The target was a DUF2591 domain-containing protein from Pseudomonadota, possibly a single domain of it: MAYQLHIERDPSISLDEWRAAILGQASLKEDEHPVTSVNPVTGERISIPGRPGDVAVLVDGEWIKAFSWNQGRASFNAPRNLSAVDPTMAAAMQLAVALSAVIRGDEGEVYPLAG

The starting design was a helical minibinder of 94 residues: SEEEWKAEAIDRFRNLMSNMFELLEMMPKKVEKMASKEEARKYIEKYRGYPEQFDKDVKDFYKLLEEGDEKELKEFLEKVHEHRREARESLEND

The two are predicted to dock like this:
Amino acid sequence: MAYQLHIERDPSISLDEWRAAILGQASLKEDEHPVTSVNPVTGERISIPGRPGDVAVLVDGEWIKAFSWNQGRASFNAPRNLSAVDPTMAAAMQLAVALSAVIRGDEGEVYPLAG
Amino acid sequence: SEEEWKAEAIDRFRNLMSNMFELLEMMPKKVEKMASKEEARKYIEKYRGYPEQFDKDVKDFYKLLEEGDEKELKEFLEKVHEHRREARESLEND
Repeated sequence: MAYQLHIERDPSISLDEWRAAILGQASLKEDEHPVTSVNPVTGERISIPGRPGDVAVLVDGEWIKAFSWNQGRASFNAPRNLSAVDPTMAAAMQLAVALSAVIRGDEGEVYPLAG
Repeated sequence: SEEEWKAEAIDRFRNLMSNMFELLEMMPKKVEKMASKEEARKYIEKYRGYPEQFDKDVKDFYKLLEEGDEKELKEFLEKVHEHRREARESLEND
């Protein structure tokens, strides 16, 4: 699942605006820690560095990295369920509303911000 | 610009790696459900190459990000996409 969705706007979303929107959402937090997994054969960690504007979503009591910010827009992996039932999609919809932005897929399609 | 294509490459790579990490997390869950230690050992031996490839992909990406150019990064990301696809097909079908 390599398809991405983007929270984008004209004019672009500054890092300060992105951070302010995150602070307004209790289910979100900025998280620049590395994304890690464990090699199940060796037990060694495989890590990807964090970046400014990385955001985690609270899902069932766990913080899951979901969004990144880059050059005026945010990006996240398209979840299997593209409705507000999915916690990541719900967060994206709330962020888009707060930022007066749209959610647009890699192919240019626009997603509704409710439902 | 160099900052733009590097940032795009990082976003695409992190997307691919999040999918690959999901695949790695499936392996121990499958092993827990196997009837015997011999079956589990055969499963691990059969698929041990995928975690090793993903670890190498992470290291190679960040080295190439520092030392390579836009074309090299794009070609590398296509290889990683193929690694993810092959791993998904093998691990999900078994």

Structures and outcomes were computed rather than measured, with each mutation judged from a predicted interface.

The site consisted of target strands and their adjoining loops. From binder helix 1, Phe21 lay against target Val35, Thr36, Ser37, Ile46 and Ile48, while binder Arg14 formed a salt bridge with target Asp54 and binder Asp11 hydrogen-bonded to target Asn70. Binder helix 2 covered target Ile46 and reached across to Asn39, Pro40 and Val41. Each mutant was compared with its parent, the best design up to that point.

The first mutation, p.Ser18Lys in binder helix 1, greatly improved the modelled interface. Serine had hydrogen-bonded to target Asn77, whereas lysine only brushed target Val35, Lys65, Ala66, Phe67 and Asn77. Such light contacts did not explain so large a gain. The benefit may have been indirect, since hydrogen bonds appeared between binder Glu4 and target Gln71 and between binder Asp11 and target Ser68. This mutant became the parent.

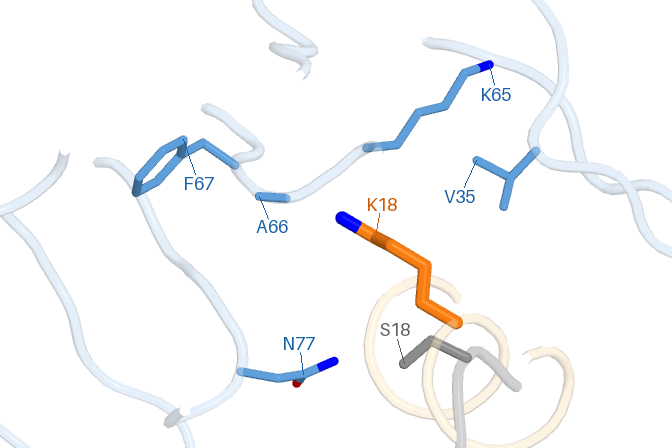
The p.Ser18Lys site, with the old side chain in gray, the new one in orange, and target Val35, Lys65, Ala66, Phe67 and Asn77 in blue. Throughout, dashed lines are the polar contacts of just the one model drawn; the discussion ignores those that don't recur across predictions.

Farther along helix 1, p.Leu24Phe was predicted to be helpful. Leucine had only grazed target Ser37, Pro40 and Ile46, but phenylalanine settled against Val38, Asn39, Pro40 and Ile46. Binder Asp55 also gained hydrogen bonds to target Asn39 and Thr42, although binder Met27 and Pro51 lost their packing with target Pro40. The broad, rigid ring probably filled this largely nonpolar patch better. The mutation was carried forward.

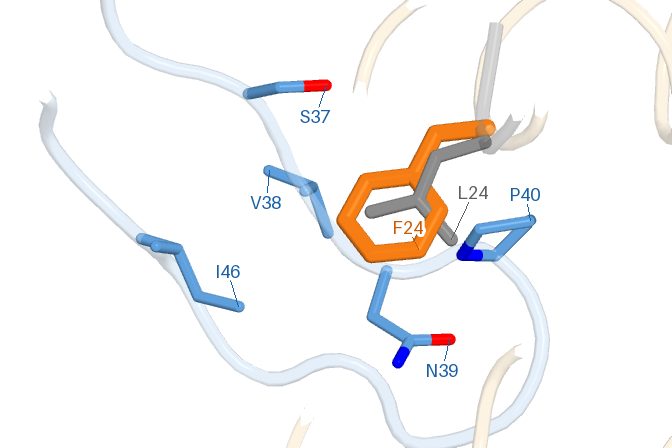
Mutation p.Leu24Phe beside target Ser37, Val38, Asn39, Pro40 and Ile46.

The helix 1 mutation p.Ala7Asp made little difference to the calculation. Alanine had rested lightly near target Asn70 and Gln71, and aspartate instead made a salt bridge and a backbone hydrogen bond with target Arg51. Pairing charges requires both to shed some water, a cost that may have cancelled the attraction. The parent kept Ala7.

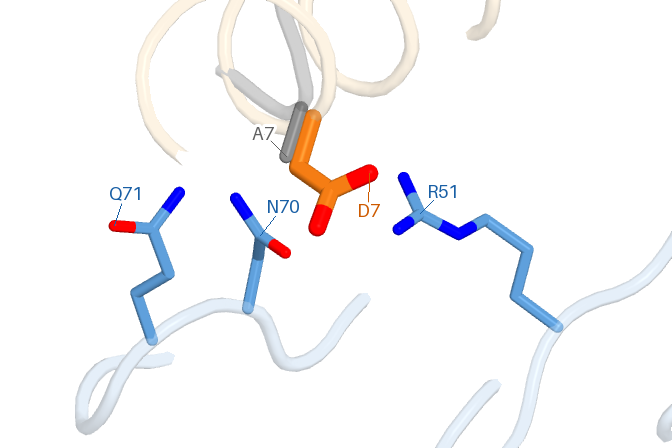
Mutation p.Ala7Asp with target Arg51, Asn70 and Gln71.

In binder helix 2, p.Pro51Phe was favored by the calculation. Proline had made a backbone hydrogen bond with target Asn39 and leaned on Val41. Phenylalanine preserved both interactions and extended its packing to Asn39 and Pro40. Binder Met27 regained target Pro40, and binder Ile44 met target Val41 as binder Glu52 left it. Fuller coverage of the loop was a likely reason, though removing a proline may also have eased the helix. The new parent carried Lys18, Phe24 and Phe51.

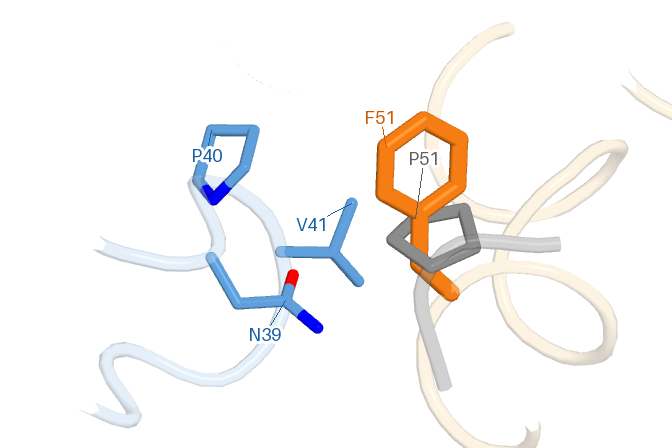
Mutation p.Pro51Phe next to target Asn39, Pro40 and Val41.

With p.Glu4Arg, near the start of helix 1, the modelled interface deteriorated sharply. Glutamate had lain against target Gln71 and shared a backbone hydrogen bond with it, while arginine scarcely reached it. Binder Glu8 also lost its links to target Asn70 and Arg73, and binder Asp11 its hydrogen bond to target Ser68. Reversing the charge may have unsettled an acidic stretch that faced a polar, positively charged part of the target. The mutant was discarded.

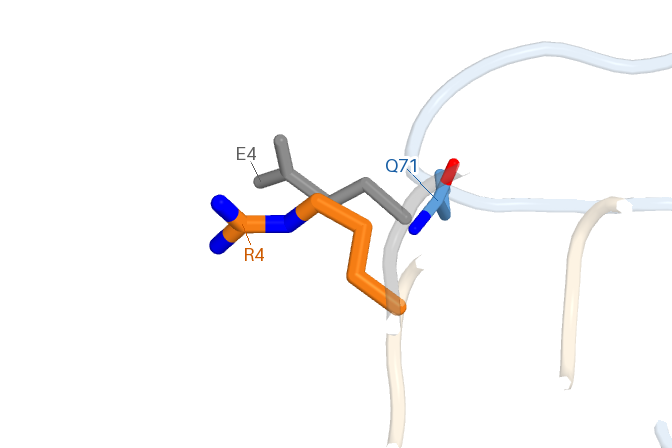
Mutation p.Glu4Arg and target Gln71.

The calculation strongly disfavored p.His81Lys in binder helix 3. Histidine had rested on target Tyr3, but lysine found no lasting partner. Farther away, binder Glu8 parted from target Asn70 and Arg73, and new packing elsewhere, including binder Tyr47 on target Pro40, did not compensate. A flat ring presumably suited the tyrosine better than a flexible, charged chain did, and His81 was retained.

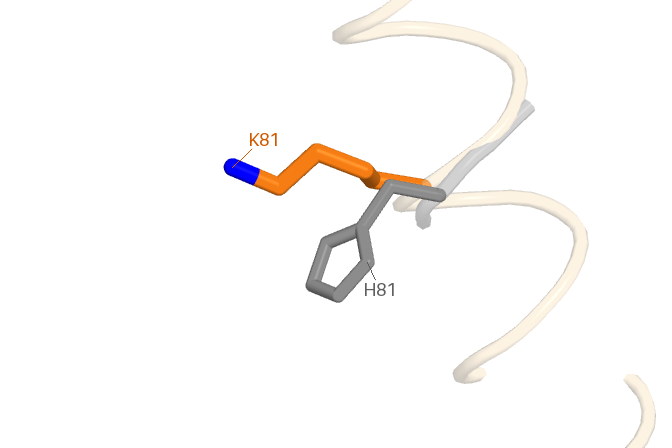
Mutation p.His81Lys, with the old binder laid onto the new pose and no target residue near enough to be drawn.

When p.Ala7Asp was made again, now in the parent containing Phe51, it was predicted to be harmless but of no benefit. Aspartate once more exchanged alanine's faint contacts with target Asn70 and Gln71 for a salt bridge to Arg51. An added salt bridge was thus not enough to improve the design, and the parent stayed as it was.

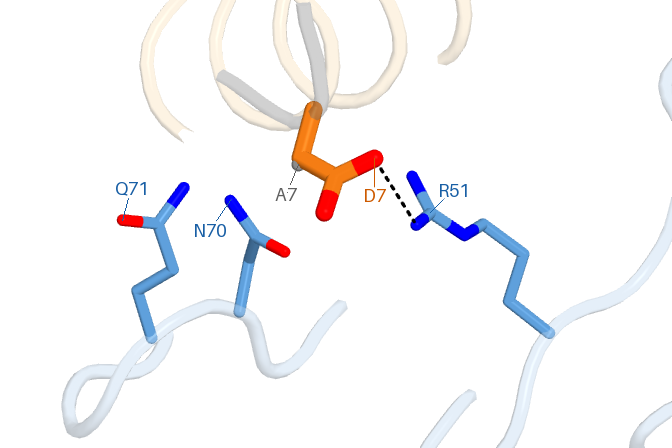
Mutation p.Ala7Asp among target Arg51, Asn70 and Gln71.

The helix 2 mutation p.Ile44Thr was predicted to be very harmful. Isoleucine had touched target Val41, whereas the shorter, more polar threonine made no consistent contact with the target. Binder Met27 also lost target Pro40, and the links from binder Asn19 to target Asn77 and from binder Glu92 to target Arg80 disappeared. Ile44 probably helped complete a hydrophobic enclosure around the loop, and it remained in the parent.

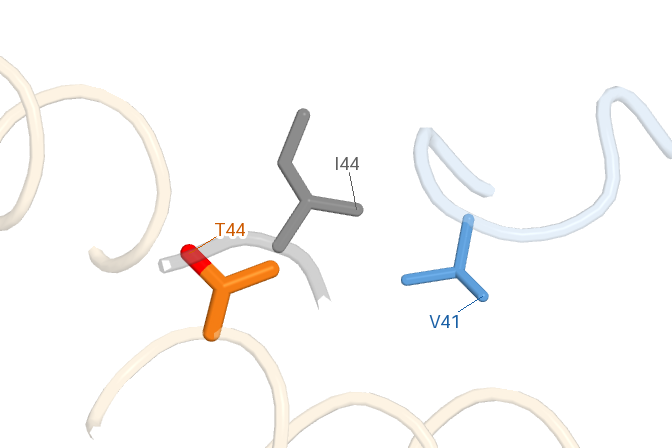
Mutation p.Ile44Thr beside target Val41.

Introducing p.Met27Phe into helix 1 caused a large deterioration of the modelled interface. Both side chains lay against target Pro40 and Val41, so the local contacts offered no explanation. The losses were distant: binder Arg12 separated from target Gln4 and Asp106, and binder Asn15 lost its backbone hydrogen bond with target Asn77. The stiffer, bulkier ring may have altered how the helix sat. The mutation was not kept.

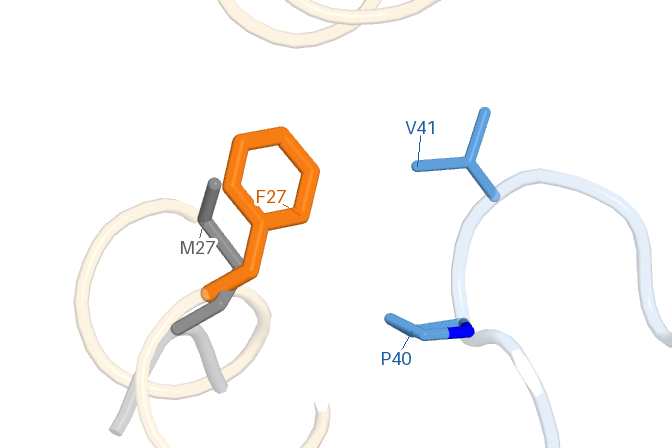
Mutation p.Met27Phe with target Pro40 and Val41.

A ring was exchanged for a flexible chain in p.Phe24Met, which the calculation heavily disfavored. Methionine retained phenylalanine's contacts with target Val38, Asn39, Pro40 and Ile46, and even added Ser37. However, binder Asn15 lost its hydrogen bond with target Asn77, and binder Glu92 its salt bridge with target Arg80. Since leucine had also fared worse than phenylalanine here, aromatic shape appeared to matter beyond hydrophobicity alone. Phe24 stayed.

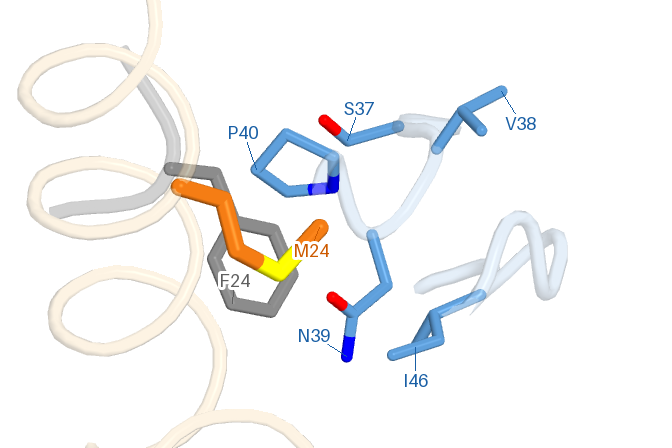
Mutation p.Phe24Met alongside target Ser37, Val38, Asn39, Pro40 and Ile46.

The modelled interface deteriorated markedly in the helix 1 mutant p.Lys18Gln. In this parent, lysine had skimmed target Ile48, Lys65, Ala66, Phe67 and Asn77. Glutamine sat more firmly on Ile48, yet salt bridges were lost between binder Glu8 and target Arg73 and between binder Arg12 and target Asp106. As serine had also been inferior, lysine's length or charge may have supported the wider polar network. The parent was unchanged.

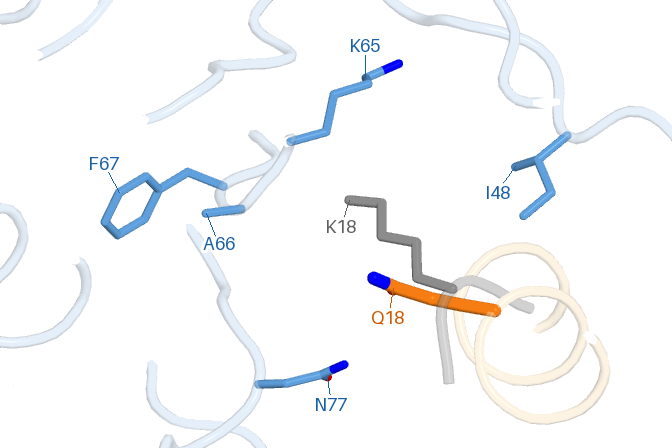
Mutation p.Lys18Gln with target Ile48, Lys65, Ala66, Phe67 and Asn77.

Also in helix 1, p.Asp11His was predicted to be harmful. Histidine remained against target Asn70 but lacked aspartate's hydrogen bond to Ser68. The salt bridges made by binder Glu8 and Arg12 were lost, and binder Arg14 came close to the similarly charged target Lys65. A compact, negatively charged acceptor seemed the better partner for the serine hydroxyl, and Asp11 was kept.

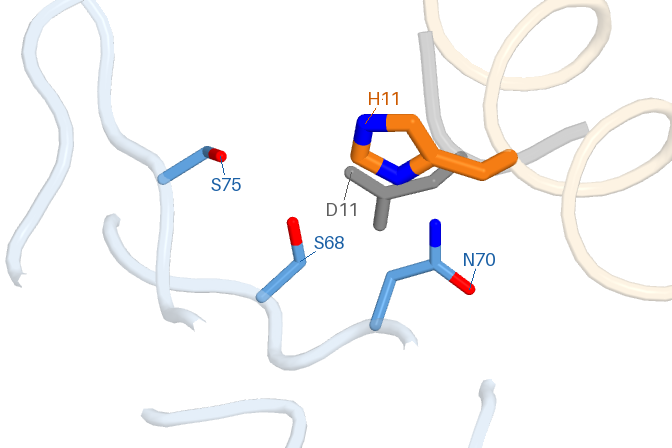
Mutation p.Asp11His near target Ser68, Asn70 and Ser75.

Mutation p.Lys18Thr placed a short, branched residue in helix 1 and was strongly disfavored by the calculation. Of lysine's light contacts, threonine preserved only the one with target Asn77, and the binder shifted on the target. Binder Ala7 moved against target Asn70 and Gln71, while binder Glu8 lost Asn70 and Arg73. Serine, glutamine and threonine were all shorter than lysine and uncharged, so the comparisons could not separate reach from charge. Lys18 was retained.

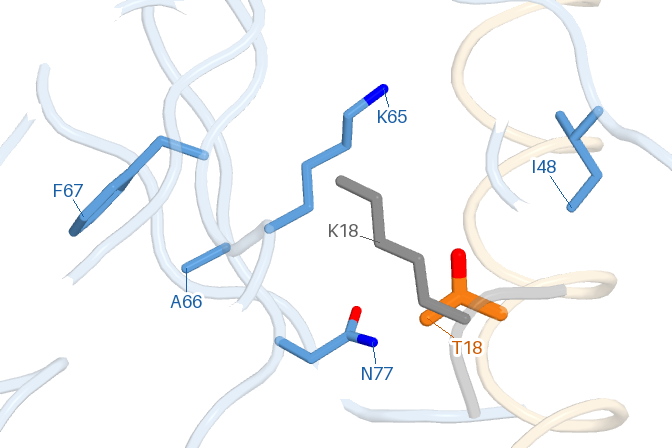
Mutation p.Lys18Thr among target Ile48, Lys65, Ala66, Phe67 and Asn77.

Shortening an acidic side chain of helix 1 by p.Glu4Asp left the modelled interface essentially unchanged. Aspartate reproduced both the packing and the backbone hydrogen bond that glutamate had made with target Gln71. Set beside the arginine mutant, this suggested that charge mattered more than exact length at binder position 4. With nothing gained, the parent kept glutamate.

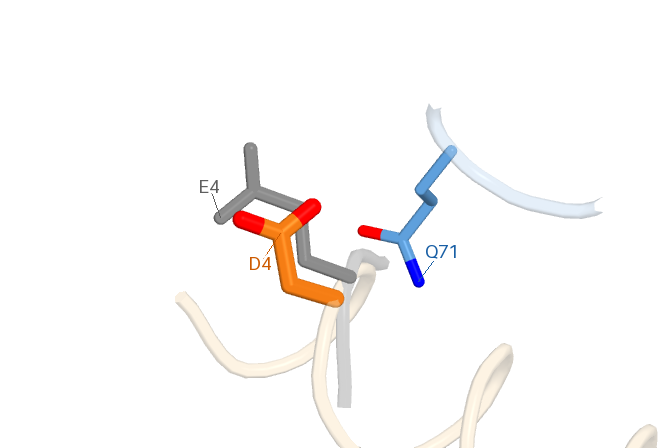
Mutation p.Glu4Asp beside target Gln71.

In helix 2, p.Arg48Trp was predicted to do considerable harm. Arginine had lain against target Val41, and tryptophan reached both Val41 and Thr42, so local packing did not account for the result. Elsewhere, binder Asn15 lost its hydrogen bond with target Asn77, and binder Glu92 its salt bridge with target Arg80. Accommodating the large indole may have disturbed these distant pairs. The mutant was set aside.

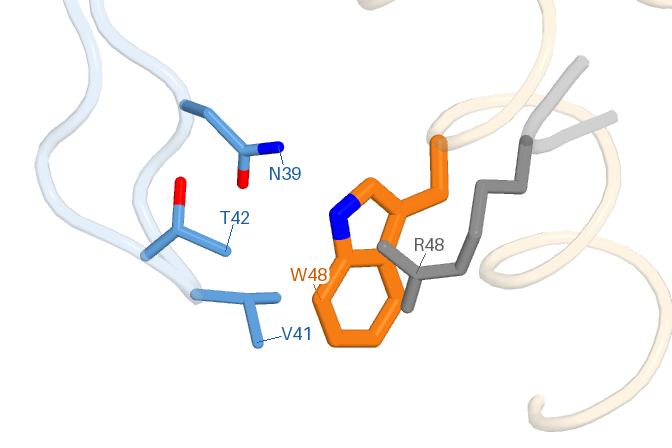
Mutation p.Arg48Trp with target Asn39, Val41 and Thr42, the old binder laid onto the new pose.

Trimming a helix 1 side chain by p.Glu8Ala made the modelled interface deteriorate severely. Glutamate had supplied a hydrogen bond to target Asn70 and a salt bridge to Arg73, whereas alanine merely grazed Asn70. Binder Glu4 also lost its hold on target Gln71, and binder Asp11 its hydrogen bond to target Ser68, suggesting that these acidic residues worked as a unit. Glu8 was kept.

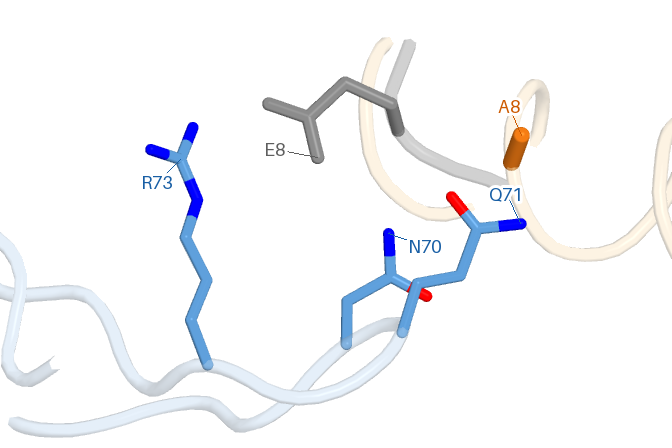
Mutation p.Glu8Ala with target Asn70, Gln71 and Arg73.

The best design combined p.Ser18Lys, p.Leu24Phe and p.Pro51Phe, and its confidently predicted interface was far better than that of the start. Its sequence was: SEEEWKAEAIDRFRNLMKNMFELFEMMPKKVEKMASKEEARKYIEKYRGYFEQFDKDVKDFYKLLEEGDEKELKEFLEKVHEHRREARESLEND

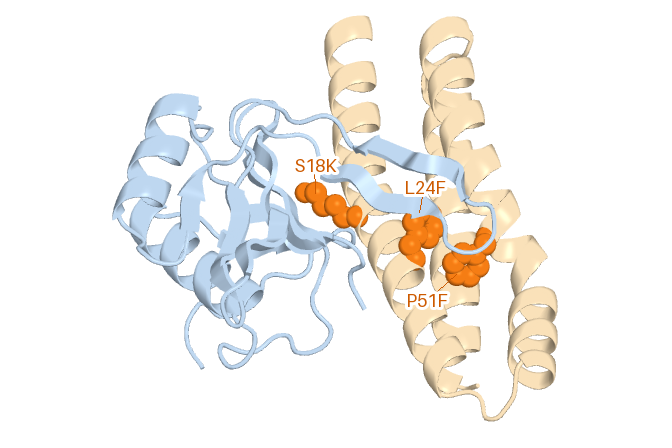
The whole final complex, with the target in pale blue, the binder in pale orange, and binder Lys18, Phe24 and Phe51 as orange spheres.

Overall, the predictions favored a binder that matched both a nonpolar and a polar region of this target. Around target Pro40, Val41, Ile46 and Ile48, they favored aromatic rings at binder positions 24 and 51, a flexible methionine at 27 and a hydrophobic isoleucine at 44. Binder Phe21 also packed broadly there, although it was never varied. Opposite target Ser68, Asn70, Gln71 and Arg73, they favored acidic side chains at binder positions 4, 8 and 11, with either glutamate or aspartate serving at 4. Lysine was preferred at binder position 18 despite its light contacts, and histidine at 81 against target Tyr3.

The calculation disfavored removing or reversing those negative charges, placing shorter neutral residues at 18, giving up the rings at 24 or 81, putting a small polar residue at 44, and adding aromatic bulk at 27 or 48. Extra local contacts did not guarantee a better predicted interface, particularly when hydrogen bonds and salt bridges were lost elsewhere.